The binder in this post, a nanobody, covers a patch of bacterial large ribosomal subunit protein uL22 that is made mostly of beta strands, with parts of a helix and nearby loops at its edge. The surface mixes hydrophobic side chains and threonines with several lysines and an arginine.

Target sequence: MECKAILKHVRLSPKKIQRYLNMVRGADIEMAVAKLETKKTPAAIAIKKLINSAAAQGSGKLFVKTIFATPGPALKRMRPGPFGRANMYKRRSSHITVALSETEKKK

Starting nanobody: EVQLVESGGGLVQPGGSLTLSCAASGFDIDYYLMAWYRQAPGKKRELVAQIVASFYTEYMKSVKGRFTISRDNAKNSVYLQMNSLRAEDTAVYYCAAMGEETQKFYWGQGTLVTVSS

Here is the predicted structure of the unmutated complex.
């Protein structure tokens, strides 16, 4: 049984999210949630919810087997710019994908 | 040592099909992001398809519905099934693997796919 989930369209770059993923990679679910709860950022809250969603698919003691952040779509936006021109810019997003396992992983 | 070996490239007519294979050694693909990239002459290398955490697949828009990425953990191998091939699919195709901690890609040597009448 593999407990798996994805959270799409997180409004942060994969690089910025990676620090949170490093905190939880390989940890049991209780430790992972506890580490994320020390952070009050929207990213930490979202990742905590993602892990709990994956954990709800299984039972017993679970560990974060793998967790990745990958680029999501960039959305082009129009904003007023200098000299009356419209400017384009992109908002970055990420997808976070998690798999849990019943076996503690050794690195 | 981490090693990726692609095979299955060749010459094919438009509308044809081809299956690329990537045999991995030195690591367990179940713990890596596995991907296929391609590079046409004079163009930058671009992501074609990837499989994340062994279940989540993504495809570039121009190949969605035509290409399928898959894996076989028992053979530690990843595949790219390419159907309805077009001339613009001509490129060197690379297998790539990314570990969780380093966020660095390991690359195979590439296999040439030519789609021509």
């Amino acid at each position: 049984m593999e407990c798996k989930a994805i959270l799409k369209h997180v409004r942060l770059s994969p690089k910025k999210i990676q620090r949170y993923l490093n905190m939880v990679r390989g940890a049991d679910i209780e430790m992972a949630v506890a580490k994320l709860e020390t952070k009050k950022t929207p990213a930490a809250i979202a990742i905590k919810k993602l892990i709990n969603s994956a954990a709800a698919q299984g039972s017993g003691k679970l560990f974060v087997k793998t967790i990745f952040a990958t680029p999501g779509p960039a959305l082009k936006r129009m904003r007023p710019g200098p000299f009356g021109r419209a400017n384009m810019y992109k908002r970055r997003s990420s997808h976070i994908t998690v798999a849990l396992s019943e076996t503690e992983k050794k690195k | 040592e981490v090693q990726l070996v692609e095979s299955g490239g060749g010459l094919v007519q438009p509308g044809g099909s081809l299956t690329l294979s990537c045999a991995a050694s030195g690591f367990d693909i179940d713990y890596y992001l596995m991907a296929w990239y391609r590079q046409a002459p004079g163009k930058k290398r671009e992501l074609v398809a990837q499989i994340v955490a062994s279940f989540y697949t993504e495809y570039m828009k121009s190949v969605k519905g035509r290409f399928t990425i898959s894996r076989d953990n028992a053979k530690n191998s990843v595949y790219l099934q390419m159907n309805s091939l077009r001339a613009e699919d001509t490129a060197v195709y690379y297998c790539a693997a990314m570990g969780e901690e380093t966020q660095k890609f390991y690359w195979g040597q590439g296999t040439l796919v030519t789609v021509s009448s």

Residues are numbered sequentially along each chain, not by an antibody scheme. Nothing here is measured: the structures are predictions, and each outcome comes from comparing how a model rates the interfaces. Every candidate adds one mutation to the parent sequence, meaning the best design so far.

## Threonine in place of Tyr56

The binder's Tyr56, in CDR2, lies against target Ile6 and Lys8 and hydrogen bonds to the lysine. With threonine there, the candidate ranks far worse, and the parent sequence stands. The model cannot place this variant with confidence. Threonine keeps a hydroxyl but probably lacks the reach and flat surface of the ring.

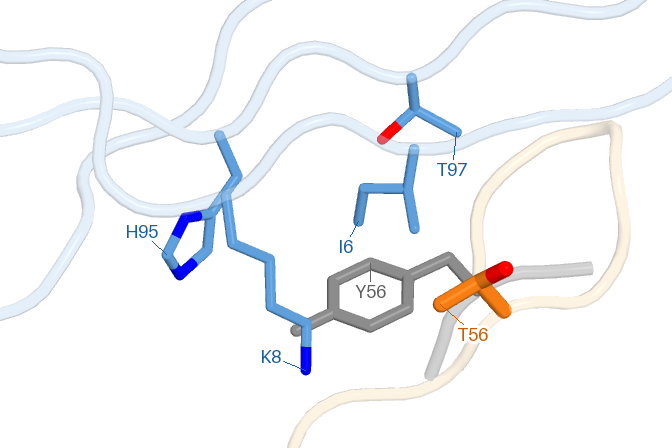
Threonine (orange) in place of Tyr56 (gray), overlaid on the parent's pose, with target Ile6, Lys8, His95 and Thr97 in blue. The close-ups each come from a single predicted structure, whose polar contacts are dashed; some don't hold up in repeat predictions, and the text doesn't count them.

## Glutamine in place of Glu100

In CDR3, Glu100 touches target Arg25, Thr66 and Phe68, forms salt bridges with Arg25 and Lys105, and hydrogen bonds to the Ile67 backbone. Predicted affinity increases with glutamine, and this candidate becomes the parent sequence.

Gln100 gives up the salt bridges but keeps the packing and the Ile67 bond. It also hydrogen bonds to target Arg25 through both side chain and backbone, and to the backbone of target Lys65. A neutral residue may settle more easily here, since a partly buried charge is costly to strip of water.

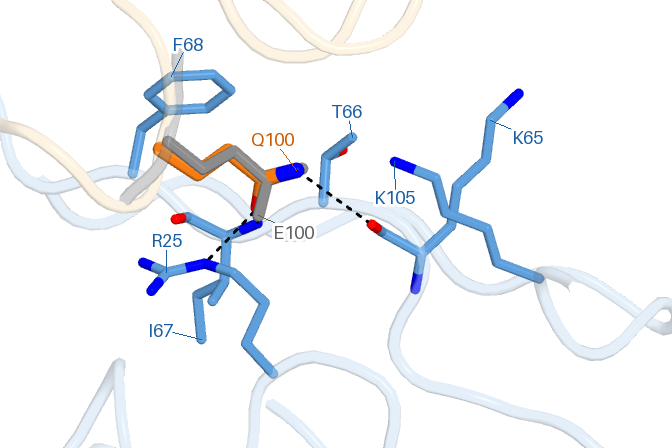
Glutamine in place of Glu100, among target Arg25, Lys65, Thr66, Ile67, Phe68 and Lys105.

## Proline in place of Tyr31

Tyr31 of the binder's CDR1 rests on target Lys65, Thr66 and Lys105. The proline candidate scores below the parent sequence and is set aside. Pro31 only grazes target Thr66 and Phe68, while binder Val52 and Ala53 lose contact with target Thr70 and Thr97, respectively. The likely cost is the missing aromatic ring, though proline may also constrain the loop.

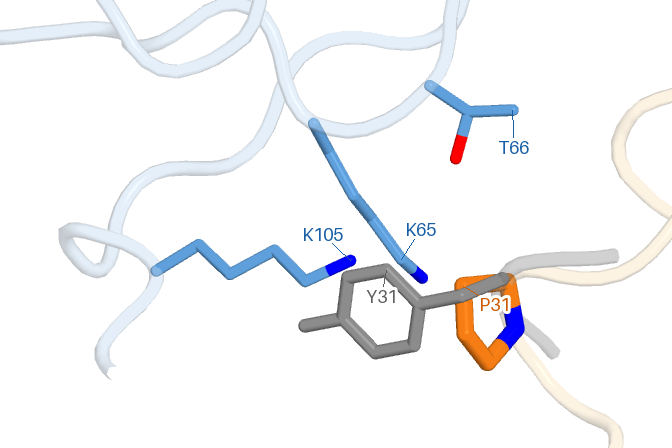
Proline in place of Tyr31, beside target Lys65, Thr66 and Lys105.

## Tryptophan in place of Leu33

Leu33, also in CDR1, makes a hydrophobic contact with target Phe68. Tryptophan leaves the nanobody much less likely to bind, by the model, so leucine stays. No reliable pose emerges, and one plausible reading is that the bulky indole does not fit beside Phe68.

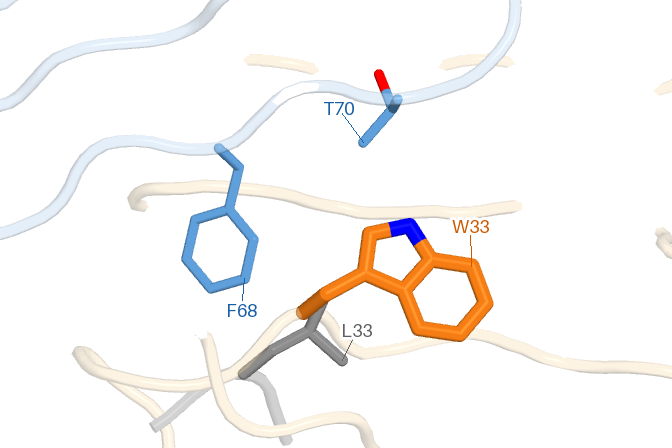
Tryptophan in place of Leu33, near target Phe68 and Thr70.

## Tryptophan in place of Phe55

Phe55 in CDR2 sits against target Lys4, Ala5 and Thr97. This candidate ranks better, and the mutation is carried forward. Trp55 keeps those contacts, reaches target Ile6 and hydrogen bonds to the backbone of target Val98. Nearby, binder Ala53 now meets target Phe68. The indole probably helps by covering more of the strands and offering an NH donor that phenylalanine lacks.

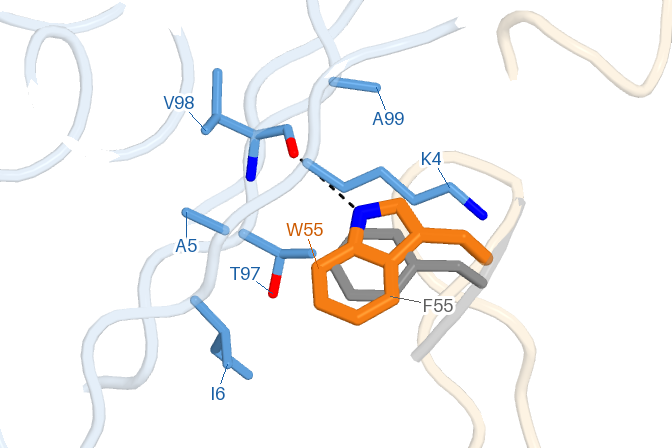
Tryptophan in place of Phe55, with target Lys4, Ala5, Ile6, Thr97 and Val98.

## Glycine in place of Tyr31

This mutation removes the binder side chain that lies along target Lys65, Thr66 and Lys105. Predicted affinity decreases sharply, and tyrosine is retained. The model finds no convincing arrangement for the complex, perhaps because glycine both takes away the packing surface and loosens CDR1.

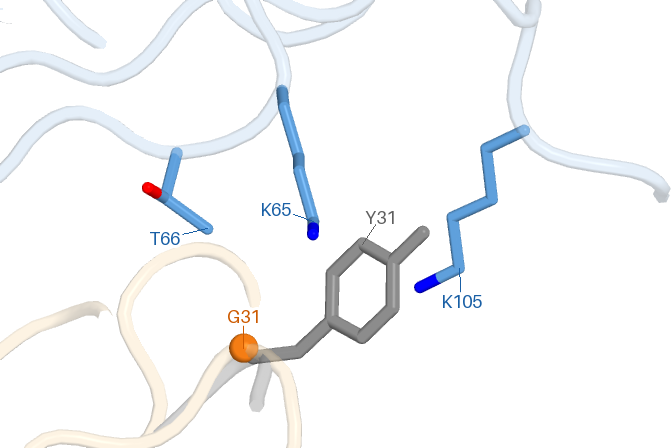
Glycine in place of Tyr31, overlaid on the parent's pose beside target Lys65, Thr66 and Lys105.

## Threonine in place of Ala53

The methyl group of binder Ala53 touches target Phe68 and Thr97. Threonine ranks worse and is not kept. It holds both contacts and adds target Thr66, but binder Trp55 loses its hydrogen bond to the target's Val98 backbone. The branched side chain may nudge CDR2 out of position, costing more than the added contact is worth.

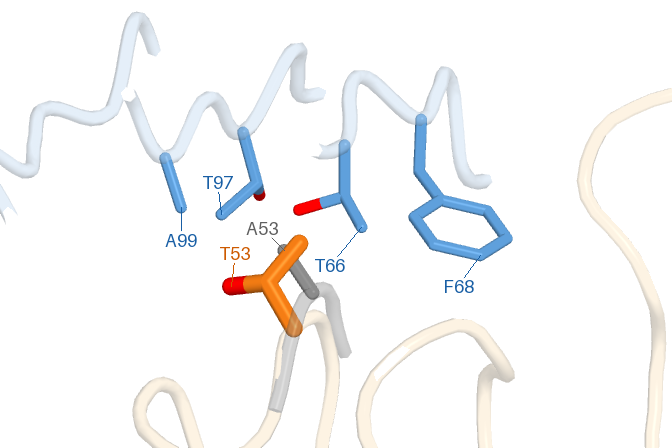
Threonine in place of Ala53, with target Thr66, Phe68, Thr97 and Ala99.

## Valine in place of Glu58

Glu58 in CDR2 only brushes target Thr70 and His95. The valine candidate scores about level with the parent sequence, which stays as it is. Val58 makes no consistent contact with the target, suggesting that this position is too peripheral for either side chain to matter much.

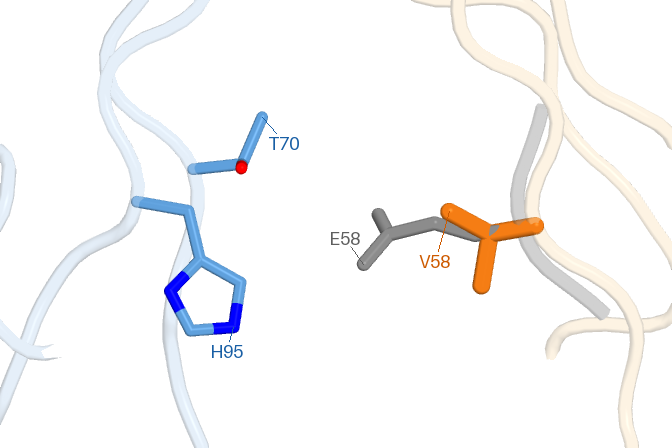
Valine in place of Glu58, shown with target Thr70 and His95.

## Glutamine in place of Tyr31

Here a flexible, polar side chain replaces the binder's ring against target Lys65, Thr66 and Lys105. The result ranks far below the parent sequence and is dropped. Of those contacts, Gln31 retains only Lys105. A slim amide apparently cannot cover the surface that tyrosine spans.

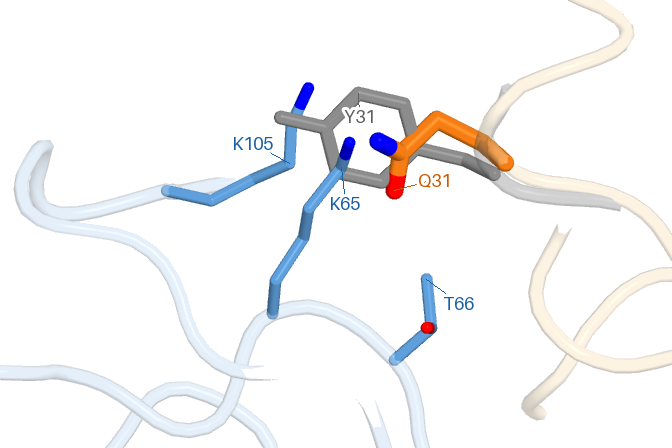
Glutamine in place of Tyr31, next to target Lys65, Thr66 and Lys105.

## Tryptophan in place of Glu101

Glu101 in CDR3 makes only glancing contact with target Arg25. By the model, the tryptophan candidate is far less likely to bind, and glutamate remains.

Trp101 does lie against target Arg25 and Lys106, but the nanobody shifts on the target. Binder Tyr31 leaves target Lys105, binder Ala53 leaves target Phe68, and binder Trp55 loses its bond to target Val98. Making room for the large ring seems to disturb the rest of the interface.

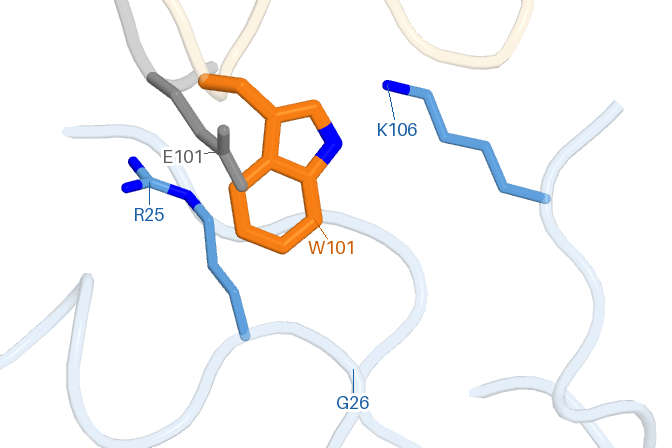
Tryptophan in place of Glu101, near target Arg25, Gly26 and Lys106.

## Alanine in place of Gly99

Gly99 in CDR3 has just a faint contact with target Phe68. Alanine scores above it and joins the parent sequence. Ala99 has no lasting contact with the target, but binder Glu101 gains a salt bridge to target Lys105. The benefit is probably indirect: alanine allows fewer backbone shapes than glycine and may steady the loop.

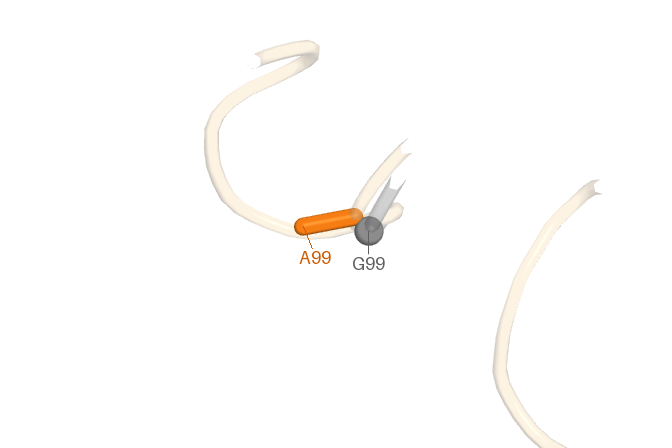
Alanine in place of Gly99, with no target residue near enough to show.

## Leucine in place of Ala53

This candidate puts a larger hydrophobic group where binder Ala53 meets target Phe68 and Thr97. Predicted affinity decreases steeply, so alanine is kept. Leu53 touches only Thr97, and binder Val52 parts from target Thr70. The hydrogen bonds from binder Trp55 and Tyr56 to target Val98 and Lys8 also disappear. Together with the threonine result, this suggests a tight space where added bulk displaces CDR2.

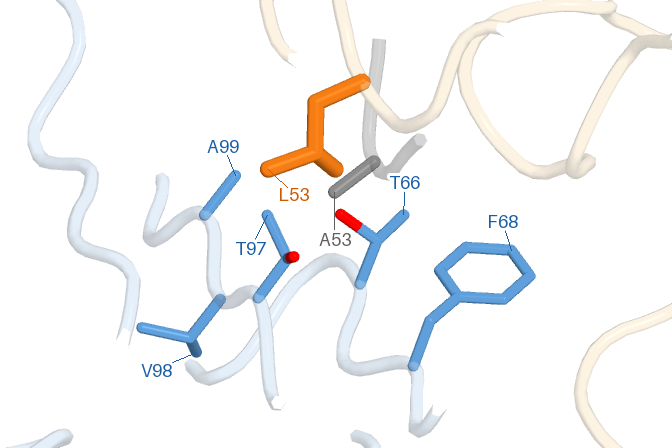
Leucine in place of Ala53, among target Thr66, Phe68, Thr97, Val98 and Ala99.

## Glutamate in place of Gln100

Binder Gln100 contacts target Arg25, Thr66 and Phe68, with hydrogen bonds to Arg25 and the Ile67 backbone. Restoring the original glutamate ranks worse, and glutamine stays. Glu100 keeps the packing and the Ile67 bond, but trades the Arg25 hydrogen bonds for a salt bridge, while binder Glu101 loses its bridge to target Lys105. Negative charge again seems to suit this spot poorly, despite the basic neighbors.

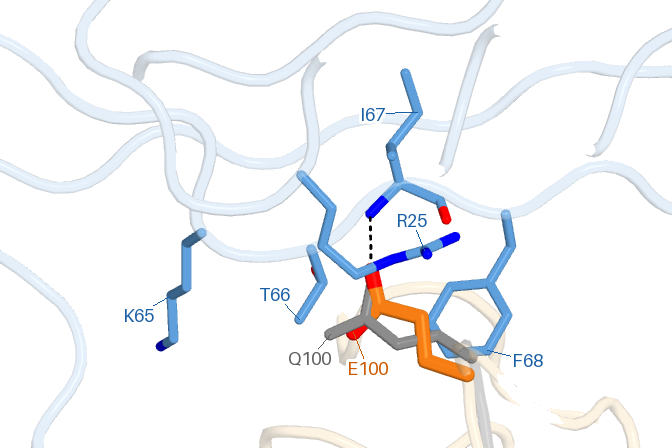
Glutamate in place of Gln100, with target Arg25, Lys65, Thr66, Ile67 and Phe68.

## Asparagine in place of Tyr31

Binder Tyr31 still lies against target Lys65, Thr66 and Lys105 in the current parent sequence. With asparagine, predicted affinity decreases, and the mutation is discarded. Asn31 merely skims those residues and target Phe68. Loss of the ring is the likely thread through all the replacements here, though the contacts do not explain why asparagine and proline cost less than glutamine.

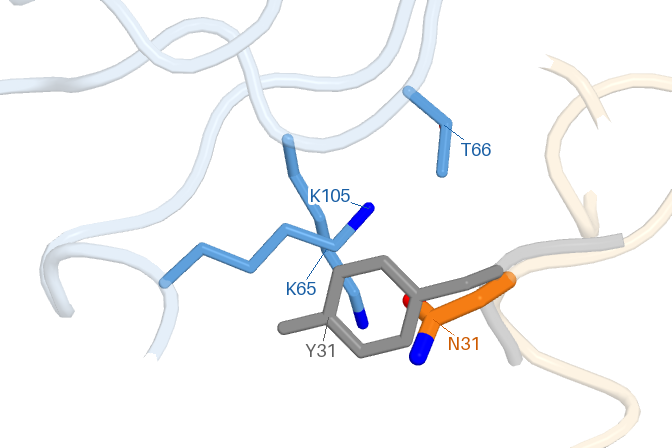
Asparagine in place of Tyr31, beside target Lys65, Thr66 and Lys105.

## Glycine in place of Gln100

Glycine strips away the binder side chain that touches target Arg25, Thr66 and Phe68 and bonds to Arg25 and Ile67. The ranking is essentially unchanged, and the parent sequence keeps glutamine.

The backbone of Gly100 hydrogen bonds to target Gln18 and Arg25, and that of binder Glu101 to target Asn22. These bonds may offset the losses, which include binder Ala53's contact with target Phe68 and the Glu101 salt bridge. Glycine and glutamine are both neutral and both make a backbone bond to Arg25, which may matter more than the amide itself.

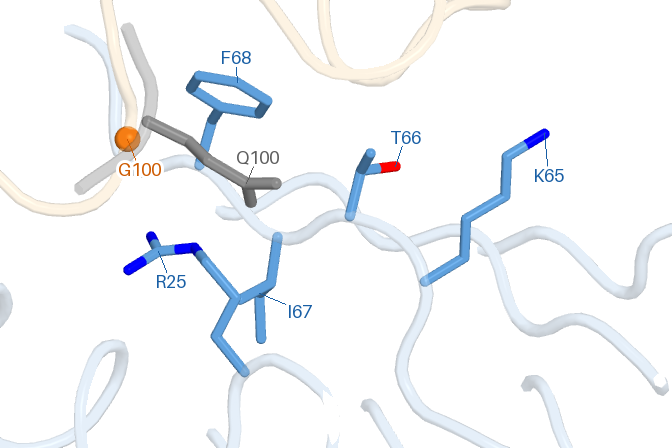
Glycine in place of Gln100, shown with target Arg25, Lys65, Thr66, Ile67 and Phe68.

## Glutamate in place of Tyr32

Tyr32 in CDR1 touches target Phe68 only lightly. The glutamate candidate scores far below the parent sequence and goes no further. The model gives no trustworthy pose, and so slight a contact does not explain the drop. The ring may support the binder's own loops, or a charge may be unwelcome near Phe68.

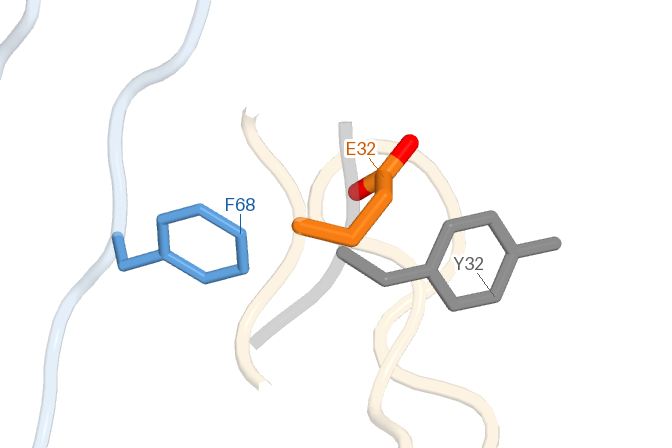
Glutamate in place of Tyr32, overlaid on the parent's pose near target Phe68.

## Leucine in place of Trp55

Binder Trp55 covers target Lys4, Ala5, Ile6 and Thr97 and bonds to the Val98 backbone. Leucine ranks much worse, leaving tryptophan in place.

Leu55 keeps Lys4, Ala5 and Ile6 but loses Thr97 and the hydrogen bond. Binder Val52 comes off target Thr70, and binder Ala53 off target Phe68 and Thr97. Binder Asp30 and Tyr56 gain packing with target Lys65 and His95, respectively, but binder Arg71 ends up near the like-charged target Lys4. A broad aromatic side chain here probably helps seat all of CDR2.

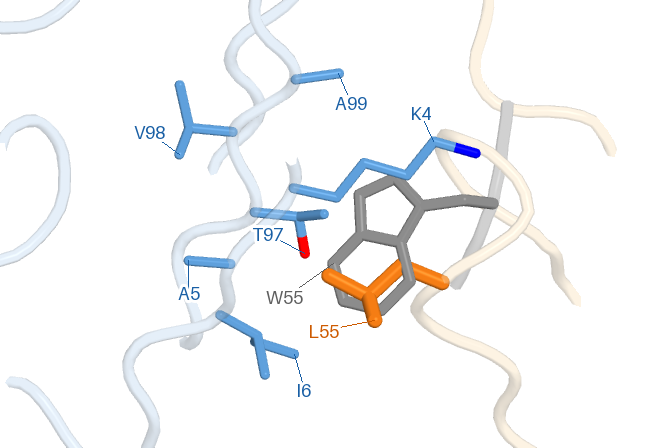
Leucine in place of Trp55, with target Lys4, Ala5, Ile6, Thr97 and Val98.

## What the predictions favor

The best design carries glutamine in place of Glu100, tryptophan in place of Phe55 and alanine in place of Gly99. It ranks far better than the start, and the model is moderately confident in its interface.

Final nanobody: EVQLVESGGGLVQPGGSLTLSCAASGFDIDYYLMAWYRQAPGKKRELVAQIVASWYTEYMKSVKGRFTISRDNAKNSVYLQMNSLRAEDTAVYYCAAMAQETQKFYWGQGTLVTVSS

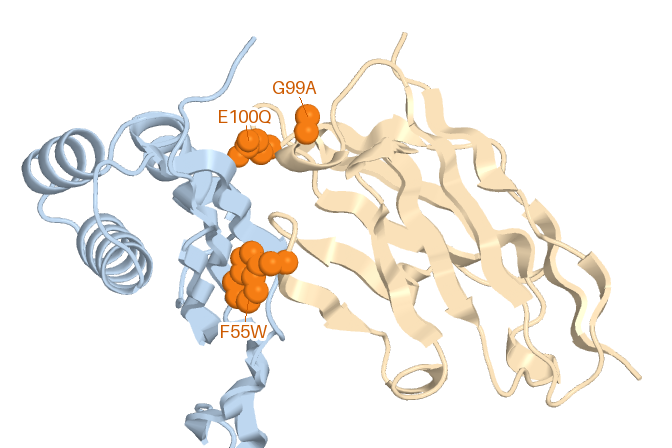
The final complex, with the target in pale blue, the binder in pale orange and the side chains that differ from the start as orange spheres.

Against this face of uL22, the predictions favor aromatic side chains laid along the target's lysines and neighboring strand residues. Binder Tyr31 covers target Lys65, Thr66 and Lys105, and binder Tyr56 covers target Ile6 and Lys8. At binder position 55, tryptophan does best of the residues tried, pairing broad packing with a hydrogen bond to the target backbone.

Around target Phe68, the model prefers the binder's small Ala53, medium-sized Leu33 and aromatic Tyr32. In CDR3 it favors alanine at 99 and a neutral residue at 100 whose backbone can bond to target Arg25, with Glu101 available to pair with target Lys105. Binder position 58 takes glutamate or valine about equally well.

The changes to avoid, by these predictions, are removing the binder's rings at 31, 32, 55 or 56, adding bulk at 33, 53 or 101, and placing a negative charge at 100, even though the target around it is positive.